The target is an AsnC/Lrp ligand binding domain-containing transcription regulator from Thermococci.

Target sequence: MPLGIYILKTVPGKEKEVQKKLLEEFEFDEAYVVTGQFDIIAKIFVPLTRRGFEELKERIAELEGVKEVKYLEAIV

Starting nanobody, numbered sequentially rather than by an antibody scheme: QVQLQESGGGLVQPGGSLRLSCAASGSVSSIDNMGWYRQPPGKQREWVATILSDGEIYYADSVKGRFAISRDNAKNTVYLQMNDLKPEDTAVYYCNAVVGGRFSWGQGTQVTVSS

All structures and binding effects here are computed, not measured.

## Variant 1: S53→P, G101→N

Together, S53→P in CDR2 and G101→N in CDR3 greatly weaken predicted binding. In the starting nanobody, S53 grazes target T49, and the G101 backbone hydrogen-bonds to target R59. The variant cannot be placed reliably, and neither mutation can be singled out. The starting sequence remains the working design.

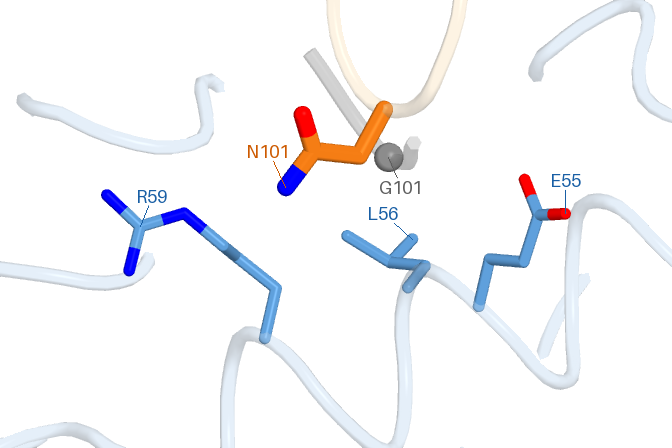
G101→N beside target E55, L56 and R59, with the old side chain in gray, the new one in orange and target residues in blue. Each close-up shows one of several predicted models, with close polar atoms joined by dashes; the description keeps to bonds found in a majority of the models.

## Variant 2: D32→L, R102→Q

With D32→L in CDR1 and R102→Q in CDR3, modelled binding drops sharply. D32 hydrogen-bonds to target T49 and to the backbone of T49 and G52, while R102 rests against target R59. No dependable pose emerges. Leucine's side chain cannot form hydrogen bonds, a plausible cost, though R102→Q may contribute.

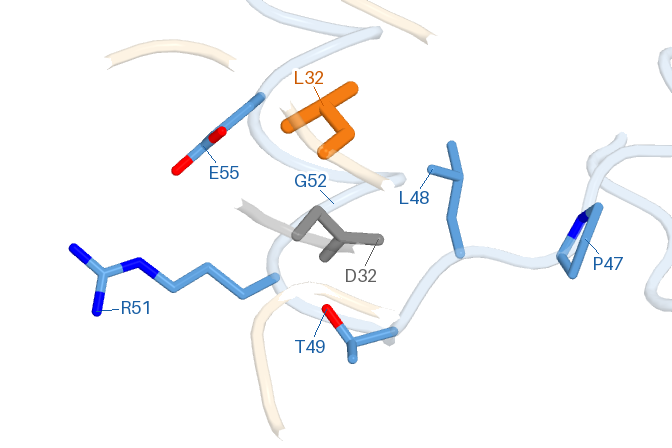
D32→L with target L48, T49 and G52 among its neighbors.

## Variant 3: G100→I

The G100→I variant's predicted affinity is lower than the working design's. This CDR3 glycine hydrogen-bonds through its backbone to E55 on a target helix. Isoleucine branches close to the backbone and might strain the loop, but without a trustworthy pose this is conjecture.

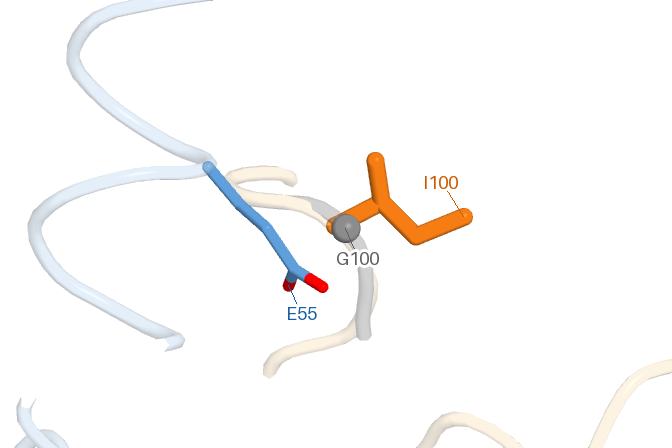
G100→I next to target E55.

## Variant 4: Y58→W, R102→S

For the binder carrying Y58→W and R102→S, computed association is favored over that of the working design. In CDR2, Y58 lies against target P2 and P47; the larger tryptophan keeps both and reaches M1. S102 stays against target R59, trading a pairing of positive charges for a hydrogen bond. Either change could help, and both are carried forward.

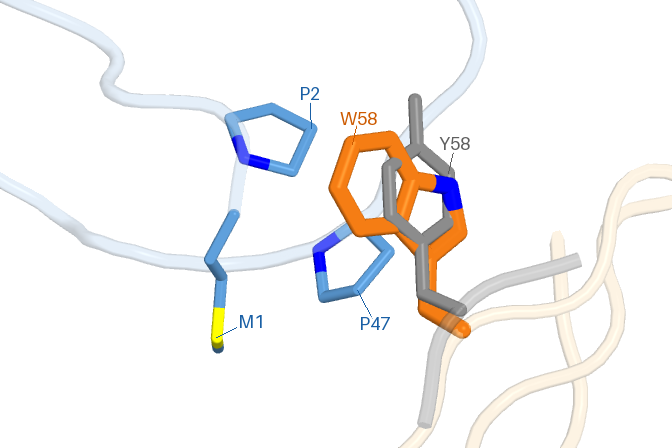
Y58→W with target M1, P2 and P47.

## Variant 5: N33→M

N33→M in CDR1 appears beneficial to predicted binding. Asparagine hydrogen-bonds to the backbone of target P47, whereas methionine only brushes V46, P47 and L48. A nonpolar side chain may suit this nonpolar loop, but such light contacts do not really explain the gain. M33 joins the working design.

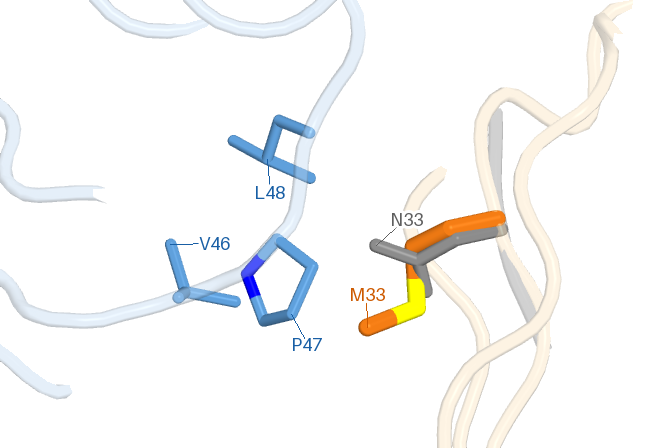
N33→M alongside target V46, P47 and L48.

## Variant 6: G100→D, S102→N

G100→D with S102→N gives a binder predicted to be about as effective as the working design. D100 brings a negative charge near target E55, and its backbone bonds to target R59 instead. N102 loses serine's hydrogen bond to R59, while binder F103 exchanges target V46 for F26. These shifts may offset one another. Neither mutation is kept.

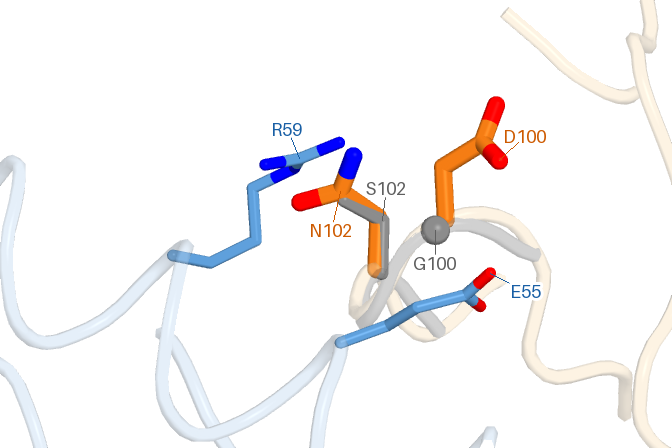
G100→D and S102→N near target E55 and R59.

## Variant 7: T50→V, G100→E

T50→V and G100→E markedly weaken computed binding. In CDR2, valine preserves threonine's contact with target P47. E100, however, loses the backbone bond to target E55 and only skims E55 and R59. Hydrogen bonds from binder D32 to target G52 and binder W105 to target E27 also disappear. Charge alone is a doubtful explanation, since the D100 variant is tolerated; the pair may unsettle the wider interface.

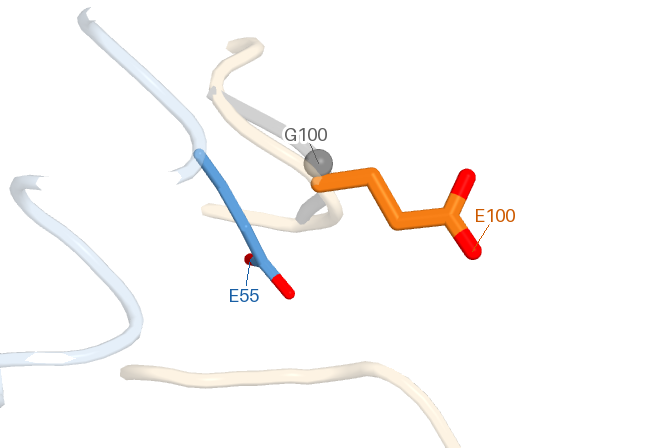
G100→E beside target E55.

## Variant 8: G101→R

On trying G101→R, we see modelled binding fall steeply. In the working design, G101 lightly touches target E55, L56 and R59. The variant has no reliable placement, but a long, positive side chain could crowd this helix and repel R59. The loop may also need glycine's flexibility.

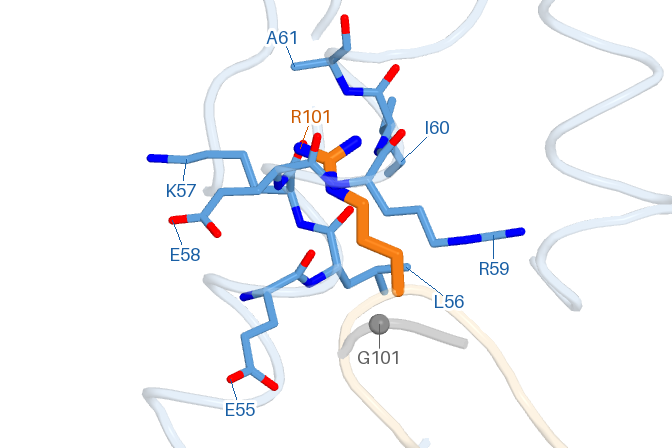
G101→R overlaid on the working design's pose, with target residues E55 through A61.

## Variant 9: D32→V

The D32→V variant's expected affinity is far below the working design's. Aspartate both nestles against and hydrogen-bonds to target T49 and G52, where a loop meets a helix. The new arrangement is uncertain, but valine's side chain cannot supply those bonds. This single mutation suggests that they matter, consistent with the D32→L variant.

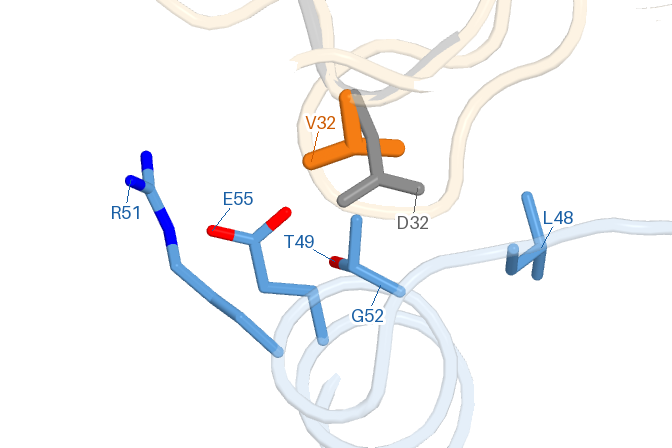
D32→V superimposed on the working design's pose, near target T49, R51 and G52.

## Variant 10: T50→I, G101→L

With T50→I and G101→L, predicted association is strongly disfavored relative to the working design. T50 sits against target P47 and G101 beside the target helix; their replacements cannot be located with confidence. Crowding at position 101 would fit the earlier results, although isoleucine may carry its own cost.

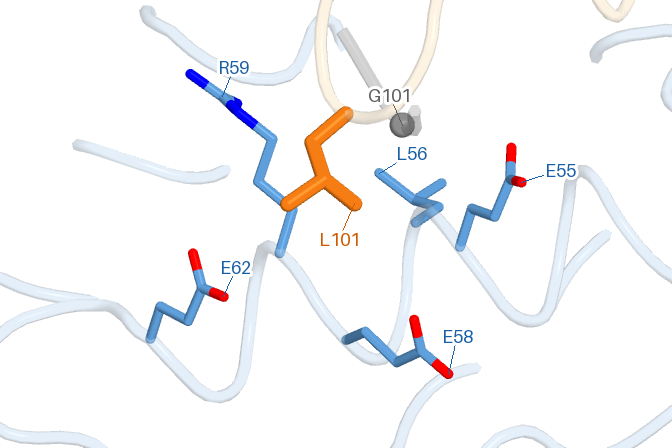
G101→L laid onto the working design's pose, near target E55, L56 and R59.

## Variant 11: G101→R, F103→V

Combining G101→R and F103→V appears highly detrimental to modelled binding. In CDR3, F103 lies against target E27, I44 and V46, a surface that valine would probably cover less well. No convincing complex is obtained. Because G101→R is very damaging alone, this variant says little about position 103.

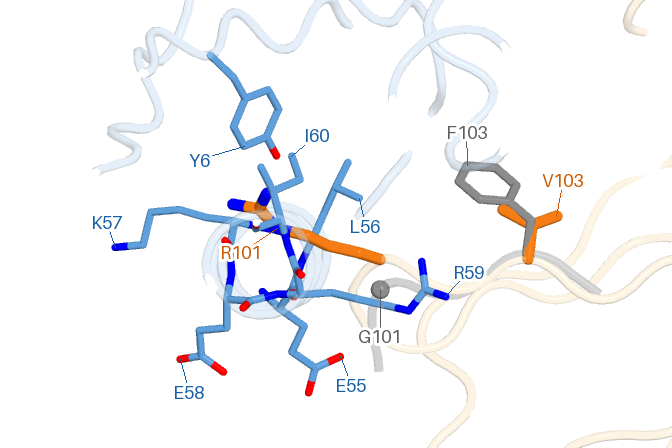
F103→V and G101→R overlaid on the working design's pose, with target Y6 and E55 through I60.

## Variant 12: L52→F, G100→S

L52→F with G100→S makes a much weaker predicted binder. L52 in CDR2 fits against target P47, L48 and T49, while the G100 backbone bonds to target E55. A rigid aromatic ring may fit the target loop poorly, but the pose is unresolved and serine's effect cannot be separated.

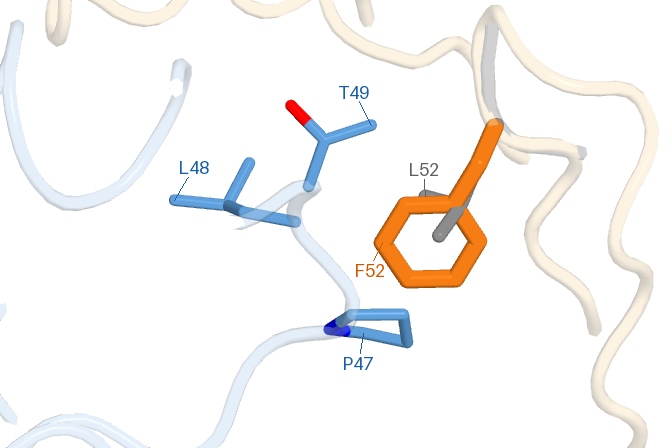
L52→F placed on the working design's pose, beside target P47, L48 and T49.

## Variant 13: T50→Y, W58→V

T50→Y and W58→V substantially weaken predicted binding. Both original residues touch target P47, and W58 also covers M1 and P2. Tyrosine might overfill one site while valine leaves the other exposed, though there is no reliable structure to support either idea.

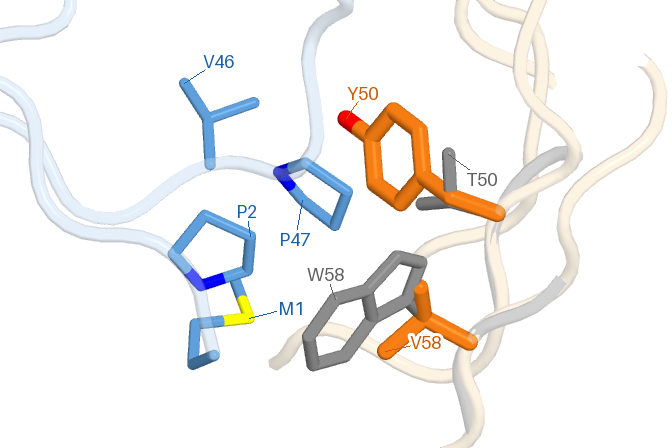
W58→V and T50→Y superimposed on the working design's pose, with target M1, P2, V46 and P47.

## Variant 14: F103→W

With F103→W, computed binding holds roughly steady. Tryptophan retains the contacts with target E27 and I44, gives up V46, and reaches F26 and L56. This patch seems to accept either aromatic ring, with no clear reward for extra size. The working design keeps F103.

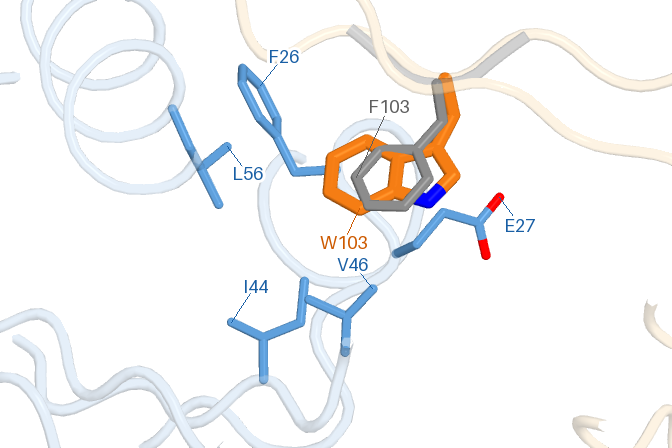
F103→W among target F26, E27, I44, V46 and L56.

## Variant 15: S30→G, S102→R

The variant with S30→G and S102→R has higher predicted affinity than the working design. In CDR1, S30 grazes target R51, whereas glycine makes no lasting target contact. Restoring R102 keeps the packing against target R59 but replaces a hydrogen bond with neighboring positive charges. These contacts do not explain the gain, and they caution against crediting variant 4 to charge relief. Both mutations are kept.

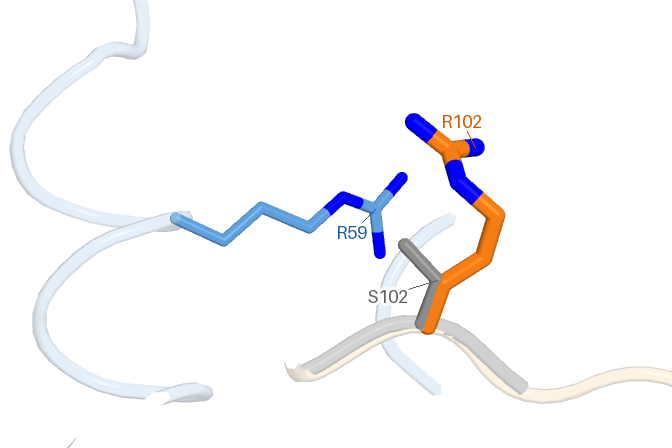
S102→R next to target R59.

## Variant 16: D54→S, G100→R

For the binder carrying D54→S and G100→R, modelled association is about on par with that of the working design. Position 54 in CDR2 only skims target T49, before and after. R100 preserves the backbone bond to target E55, so a large residue can fit here, but no salt bridge appears despite the opposite charges. Neither mutation is adopted.

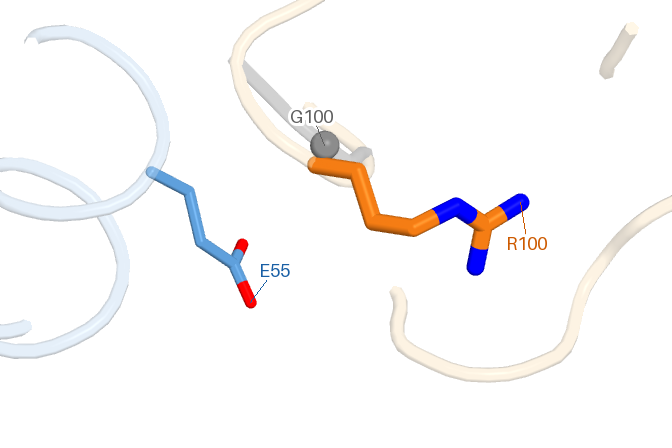
G100→R beside target E55.

## What the predictions favor

The best design is variant 15, which differs from the start by S30→G, N33→M and Y58→W. It is predicted to bind far better than the starting nanobody, and its interface is modelled with confidence.

Final sequence: QVQLQESGGGLVQPGGSLRLSCAASGSVSGIDMMGWYRQPPGKQREWVATILSDGEIWYADSVKGRFAISRDNAKNTVYLQMNDLKPEDTAVYYCNAVVGGRFSWGQGTQVTVSS

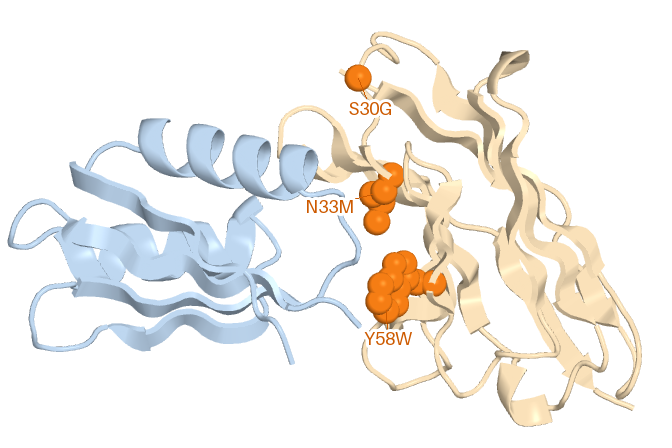
The final complex, with the target in pale blue, the binder in pale orange and side chains that differ from the start as orange spheres.

Around the target's P47 loop and N-terminus, the predictions favor largely nonpolar packing. Binder W47, T50, L52 and W58 gather around target P47, binder V98 meets target L48, and methionine is preferred to asparagine at binder position 33. Variants that enlarge T50 or L52 fare poorly, though always alongside another mutation. At the end of this loop, keep binder D32 for its hydrogen bonds to target T49 and G52, and avoid nonpolar replacements.

Along the target helix, the favored design bonds to E55 and R59 through its CDR3 backbone. Keep glycine at binder position 101, since every variant replacing it is predicted to bind far more weakly. Position 100 tolerates aspartate or arginine in the pairs tried, but no variant altering it improves, and isoleucine alone hurts. Position 102 shows no clear charge preference.

Finally, either phenylalanine or tryptophan at binder position 103 suits the patch around target E27 and I44. The binder framework also engages E27, through a salt bridge from R45 and a hydrogen bond from W105, although no mutation tests these two residues.